The surface this nanobody covers is part helix and part loop. Helices supply leucines and a tyrosine among polar and charged side chains, while a neighboring loop offers more hydrophobic surface and an exposed stretch of backbone. The patch belongs to an AKAP7 2'5' RNA ligase-like domain-containing protein from Clostridium grantii, and the nanobody meets it mainly with two binding loops, CDR2 and CDR3.

Target sequence: MGDIMNYYLVALIDENSYIKIQSLQKQLSDEYDLYDKLPMLHMTLEVIEDAELEKLIPSLHNIFKDTKKMKIKIKNGICFEPPFKSVNLKVENDENIKEFVYDVNHCLKSYNFKVRENVDDWDLHISLANTVFSKKEWLKNEFESACKYIMNLSYDIVPEITEIQLWKPINDDDEMVLFKQKLK

Starting nanobody: QVQLQESGGGLVQAGGSLRVSCAASGRGFSRLIMAWFRQAPGKEREFLAAMLVEGFSVYGDSVRGRFTISRDYAKNSVDLQLDGLRPEDTAVYYCAALKGLRGLTEPEFQQYWGQGTQVTVSS

Residues are numbered sequentially along each chain, without an antibody numbering scheme. All structures here are computed, so every effect on binding is a prediction rather than a measurement. Each candidate mutates the baseline, the best nanobody so far.

## Candidate 1: Phe56

The first mutation is phenylalanine 56 to glutamine, in CDR2. The original ring rests against the target's Lys20, Leu24, Tyr155 and Ile157. Predicted binding is much weaker, and no reliable binding arrangement emerges. A polar amide is probably a poor substitute for a ring in these largely hydrophobic surroundings.

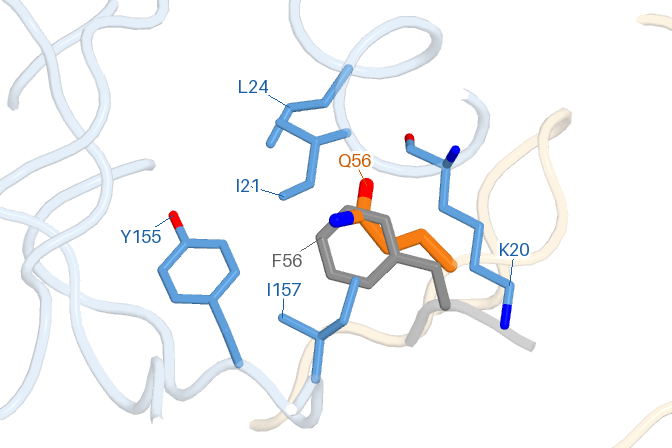
Phenylalanine 56 (gray) to glutamine (orange), overlaid on the baseline pose, with target residues including Lys20, Leu24 and Tyr155 in blue. These views use one predicted model apiece and draw its polar contacts as dashes; the text counts only contacts that most of the models share.

## Candidate 2: Val53 and Leu101

This candidate changes valine 53 to tyrosine and leucine 101 to methionine. Val53 in CDR2 contacts target Lys20, while Leu101 in CDR3 nestles among target Leu24, Gln27, Leu28 and Tyr149. The pair scores far below the baseline and cannot be placed with confidence. The bulky ring or the more flexible methionine could be responsible.

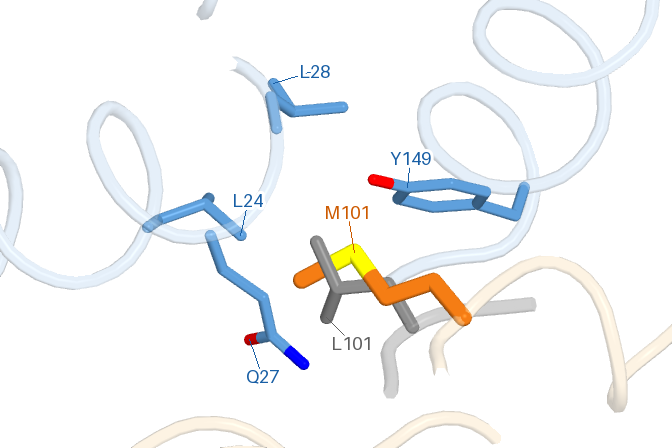
Leucine 101 to methionine, beside target Leu24, Gln27, Leu28 and Tyr149.

## Candidate 3: Glu54 and Leu101

Next come glutamate 54 to tyrosine and leucine 101 to tyrosine. Glu54 in CDR2 only grazes target Lys20, whereas Leu101 sits against the target's helical leucines. The mutations are predicted to destabilize the complex severely, leaving its geometry uncertain. Tyrosine may be too large for the leucine's space, though neither change is tested alone.

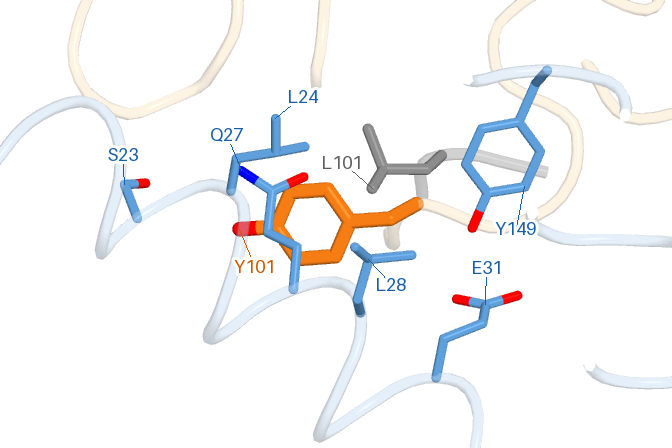
Leucine 101 to tyrosine, overlaid on the baseline pose near target Leu24, Gln27, Leu28 and Tyr149.

## Candidate 4: Arg102

Changing arginine 102 to serine shortens a CDR3 side chain that lies against target Glu31. This is predicted to weaken binding greatly, and no dependable pose results. Serine has neither the reach nor the positive charge that likely suits the acidic neighbor.

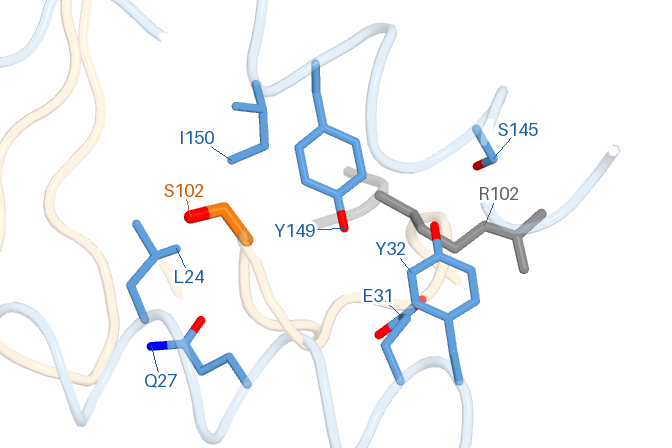
Arginine 102 to serine, overlaid on the baseline pose near target Glu31, Tyr32 and Tyr149.

## Candidate 5: Val53 and Leu101

Here valine 53 to aspartate accompanies leucine 101 to phenylalanine, replacing residues that touch target Lys20 and the patch around target Leu28, respectively. The candidate scores far below the baseline, with no trustworthy contacts to inspect. Every replacement of Leu101 has fared poorly, hinting at a need for leucine's shape, but each comes with a second mutation.

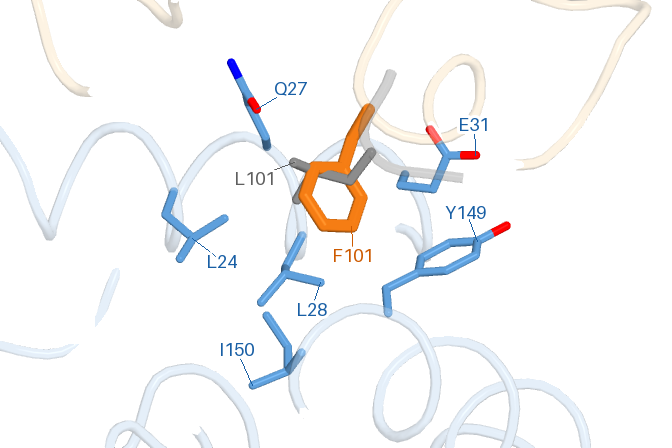
Leucine 101 to phenylalanine, with target Leu24, Gln27, Leu28 and Tyr149.

## Candidate 6: Leu52

The mutation is leucine 52 to glutamine, at a CDR2 position that just brushes target Leu24 and Gln27. Predicted binding is far weaker, and the nanobody's placement is unresolved. Even this light contact may depend on a hydrophobic side chain.

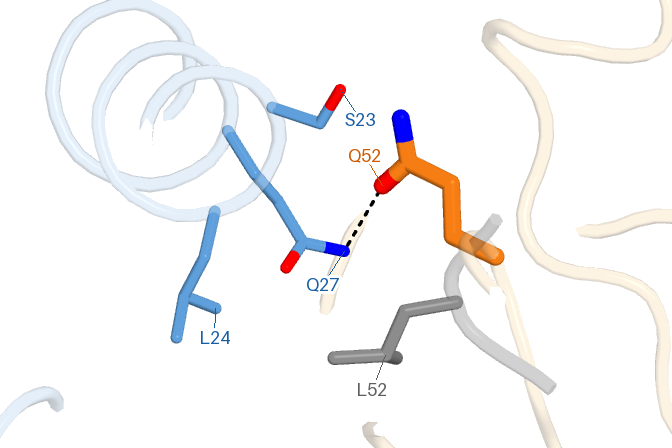
Leucine 52 to glutamine, facing target Ser23, Leu24 and Gln27.

## Candidate 7: Leu52 and Ser57

Two CDR2 mutations arrive together: leucine 52 to tryptophan and serine 57 to alanine. Leu52 scarcely reaches target Leu24 and Gln27, and Ser57 skims target Ser154, Tyr155 and Asp156. The pair is predicted to strengthen binding greatly, and both mutations enter the baseline.

Trp52 lies against target Ser23, Leu24 and Gln27, suggesting that its broad ring fills space leucine leaves open. Ala57 remains peripheral. Elsewhere, Glu54 gains contact with target Ile19 and Ser23, and Phe56 with target Ile21. Val53 loses its contact with target Lys20, and Glu106 its hydrogen bond to target Ser145.

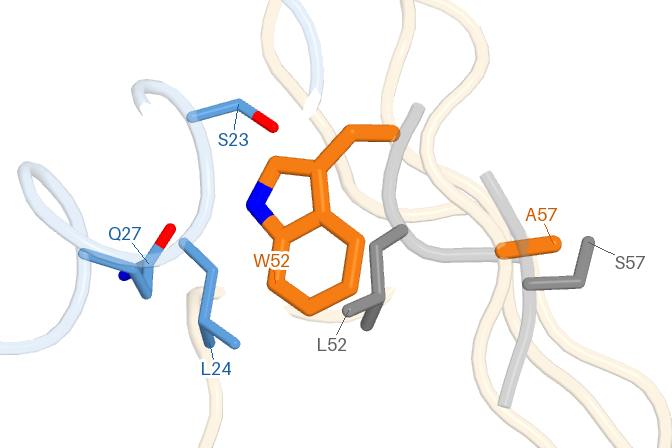
Leucine 52 to tryptophan and serine 57 to alanine, with target Ser23, Leu24 and Gln27.

## Candidate 8: Phe56 and Leu104

This candidate combines phenylalanine 56 to tyrosine with leucine 104 to tyrosine. Phe56 now touches target Lys20, Ile21, Leu24, Tyr155 and Ile157, while Leu104 in CDR3 meets target Leu153. It scores far below the new baseline and yields no convincing pose. Burying a hydroxyl at position 56 could be costly, as could extra bulk at 104.

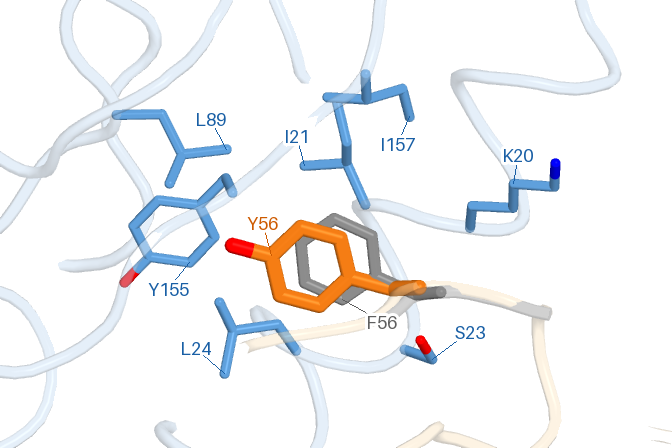
Phenylalanine 56 to tyrosine, overlaid on the baseline pose among target Ile21, Leu24, Tyr155 and Ile157.

## Candidate 9: Tyr59

The change is tyrosine 59 to threonine, where the CDR2 backbone hydrogen-bonds to the backbone of target Ser154. Predicted binding is weaker. Threonine keeps that bond, but Trp52 no longer packs against target Gln27. The tyrosine ring may therefore help indirectly, by supporting the shape of CDR2.

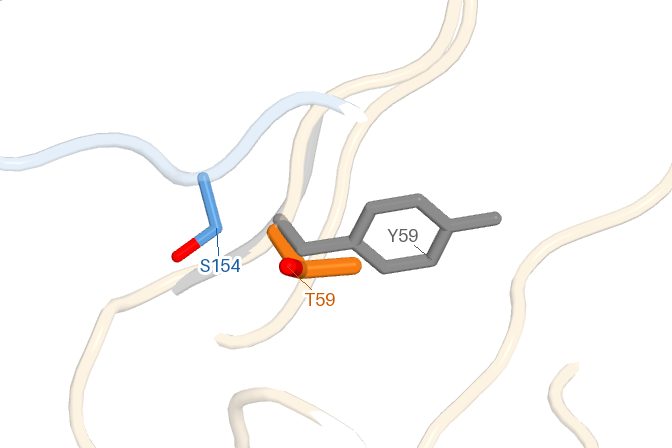
Tyrosine 59 to threonine, next to target Ser154.

## Candidate 10: Ile33

In CDR1, isoleucine 33 to alanine trims a residue with only a glancing contact to target Gln27. The mutation is predicted to destabilize the complex sharply, and the pose becomes uncertain. So slight a contact does not explain the loss; perhaps isoleucine braces the neighboring binding loops.

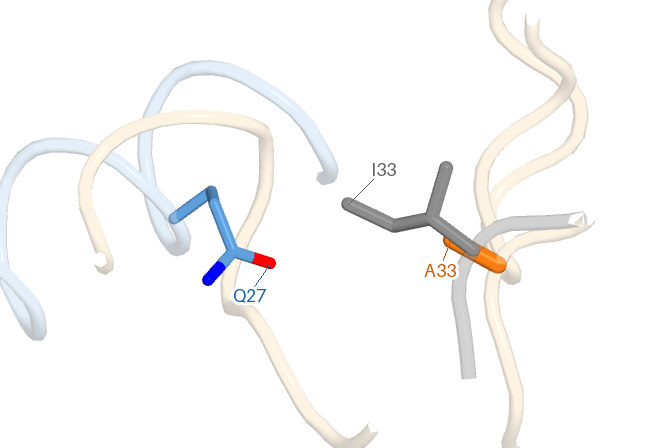
Isoleucine 33 to alanine, overlaid on the baseline pose near target Gln27.

## Candidate 11: Phe56 and Glu106

Now phenylalanine 56 to aspartate is paired with glutamate 106 to tryptophan. Phe56 occupies its hydrophobic site, and Glu106 in CDR3 hydrogen-bonds to target Tyr149 in this baseline. Predicted binding is much weaker, without a reliable model of the interface. A charge among nonpolar residues is a plausible cause, although losing the glutamate may also matter.

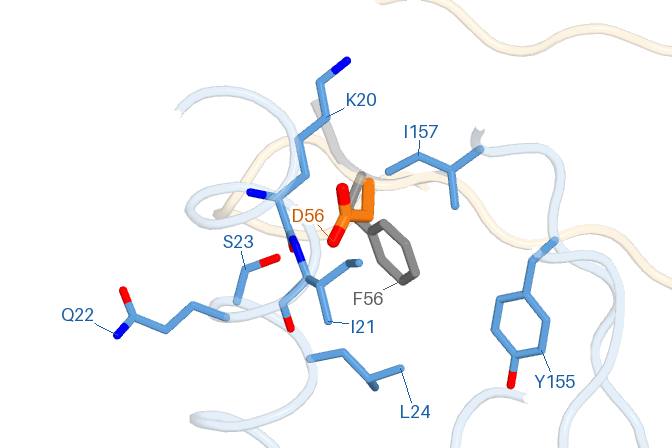
Phenylalanine 56 to aspartate, overlaid on the baseline pose near target Ile21, Leu24, Tyr155 and Ile157.

## Candidate 12: Phe56 and Gly100

This time phenylalanine 56 to aspartate comes with glycine 100 to alanine. Phe56 bridges the target's helix and loop, while Gly100 in CDR3 lightly touches target Gln27 and Glu31. The result scores far below the baseline and has no well-defined pose. Aspartate is again a suspect, but alanine could also restrict the CDR3 backbone.

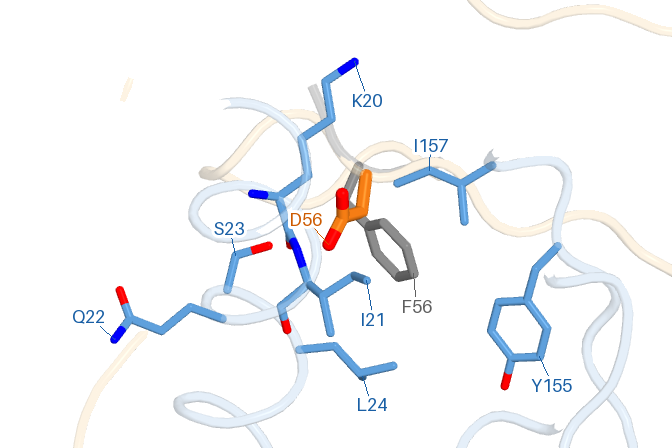
Phenylalanine 56 to aspartate, superimposed on the baseline pose beside target Lys20, Leu24 and Tyr155.

## Candidate 13: Trp52

Mutating tryptophan 52 to leucine restores the starting residue while keeping Ala57. The ring being replaced covers target Ser23, Leu24 and Gln27. The reversal is predicted to weaken binding greatly.

Leucine once more only brushes target Leu24 and Gln27. The contacts that Glu54 and Phe56 gained in candidate 7 disappear, and a new backbone hydrogen bond from Gly55 to target Lys20 does not compensate. This isolates the value of Trp52 and suggests that it drives the earlier gain.

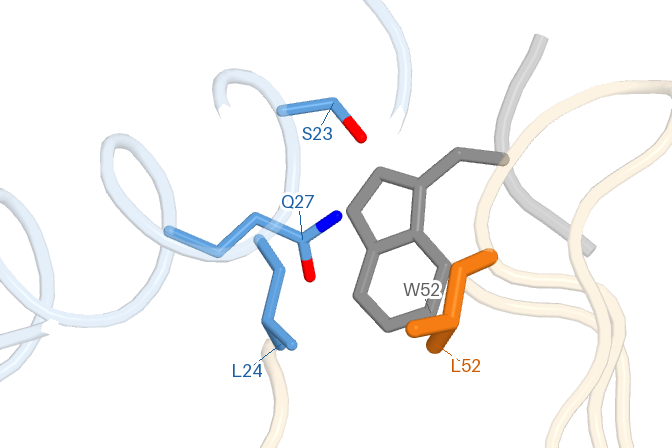
Tryptophan 52 to leucine, facing target Ser23, Leu24 and Gln27.

## Candidate 14: Gly100 and Thr105

Both mutations enlarge CDR3 residues: glycine 100 to isoleucine and threonine 105 to phenylalanine. Gly100 grazes target Gln27 and Glu31, and Thr105 hydrogen-bonds to target Tyr149. Together they are predicted to destabilize the complex severely, and no clear arrangement emerges. Crowding at position 100 or loss of the threonine hydroxyl could account for it.

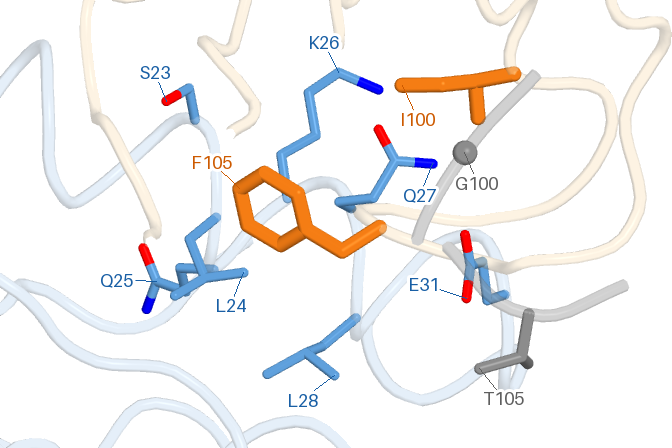
Threonine 105 to phenylalanine and glycine 100 to isoleucine, overlaid on the baseline pose with target Leu24, Gln27, Leu28 and Glu31.

## Candidate 15: Glu106

A single change, glutamate 106 to valine, replaces another hydrogen-bond partner of target Tyr149. It scores far below the baseline. The nanobody adopts a different pose, with Val106 just reaching target Asp121. Glutamate may help orient CDR3, though the altered pose makes a local explanation uncertain.

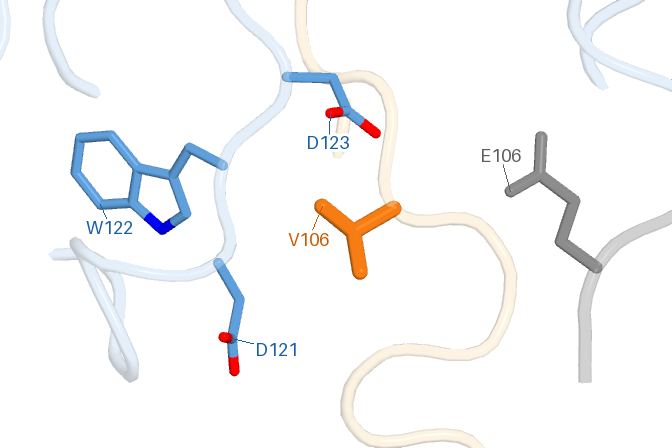
Glutamate 106 to valine, with the baseline nanobody overlaid on the new pose near target Asp121, Trp122 and Asp123.

## Candidate 16: Val58

Changing valine 58 to isoleucine adds one carbon to a CDR2 side chain resting on target Leu153 and Tyr155. Predicted binding is stronger, and Ile58 joins the baseline. It keeps the same partners and probably fills the space against them more completely. The hydrogen bond from Glu106 to target Tyr149 is lost, so that particular bond appears dispensable.

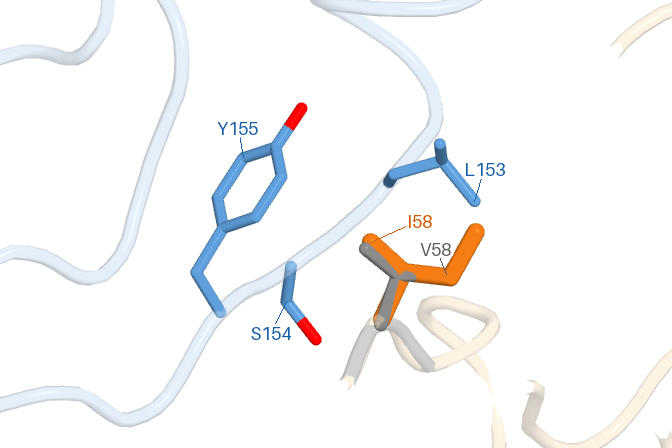
Valine 58 to isoleucine, against target Leu153, Ser154 and Tyr155.

## Candidate 17: Gly55 and Tyr59

This candidate takes glycine 55 to alanine and tyrosine 59 to serine, both in CDR2. Gly55 has a faint contact with target Lys20, and Tyr59 pairs backbones with target Ser154. The combination is predicted to weaken binding greatly, with no dependable pose. Alanine might strain the loop's turn, while serine, like threonine earlier, may lack the support a ring provides.

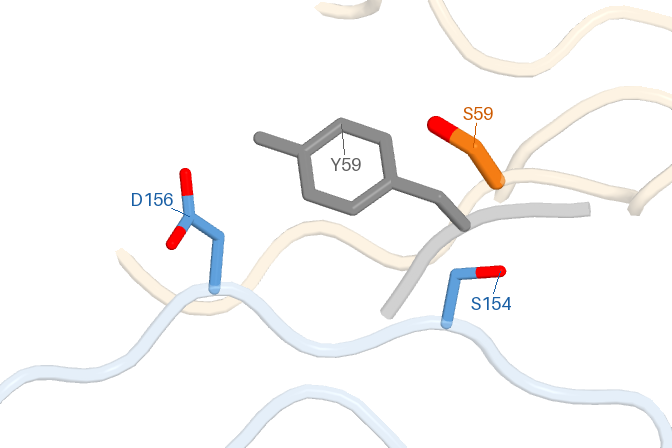
Tyrosine 59 to serine, near target Ser154 and Asp156.

## What this target wants

The best design is candidate 16, which carries leucine 52 to tryptophan, serine 57 to alanine and valine 58 to isoleucine. It scores far above the starting nanobody, and its interface is modeled with confidence.

Final nanobody: QVQLQESGGGLVQAGGSLRVSCAASGRGFSRLIMAWFRQAPGKEREFLAAMWVEGFAIYGDSVRGRFTISRDYAKNSVDLQLDGLRPEDTAVYYCAALKGLRGLTEPEFQQYWGQGTQVTVSS

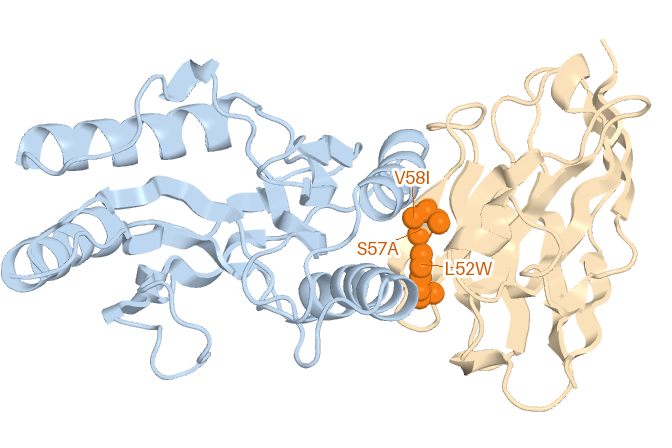
The final complex, with the target in pale blue, the nanobody in pale orange and side chains that differ from the start as orange spheres.

The predictions favor close hydrophobic packing from CDR2. That means tryptophan at 52 against target Ser23, Leu24 and Gln27, with a hydrogen bond to that glutamine in the final model. It also means phenylalanine at 56, between the target's helix and loop, and isoleucine at 58, on target Leu153 and Tyr155. Tyrosine is preferred at 59, even though its bond to target Ser154 uses the backbone. Ala57 is carried along with no demonstrated benefit of its own.

In CDR3, the favored design keeps Leu101 on the target's helical leucines, Leu104 on target Tyr149 and Leu153, and Thr105 hydrogen-bonded to that tyrosine. The framework contributes Phe47 against target Leu153 and Arg64 against target Asn76 and Ser154, though neither is varied here.

The predictions argue against polar replacements at 52 and 56, and against shrinking Ile33, Arg102 or Glu106, which matter despite having no prominent final contacts. Replacing Leu101 or enlarging Gly55 or Gly100 also looks risky, on the evidence of paired mutations only. Overall, they favor extra hydrophobic bulk where CDR2 appears to have room for it, with the surrounding loop residues left intact.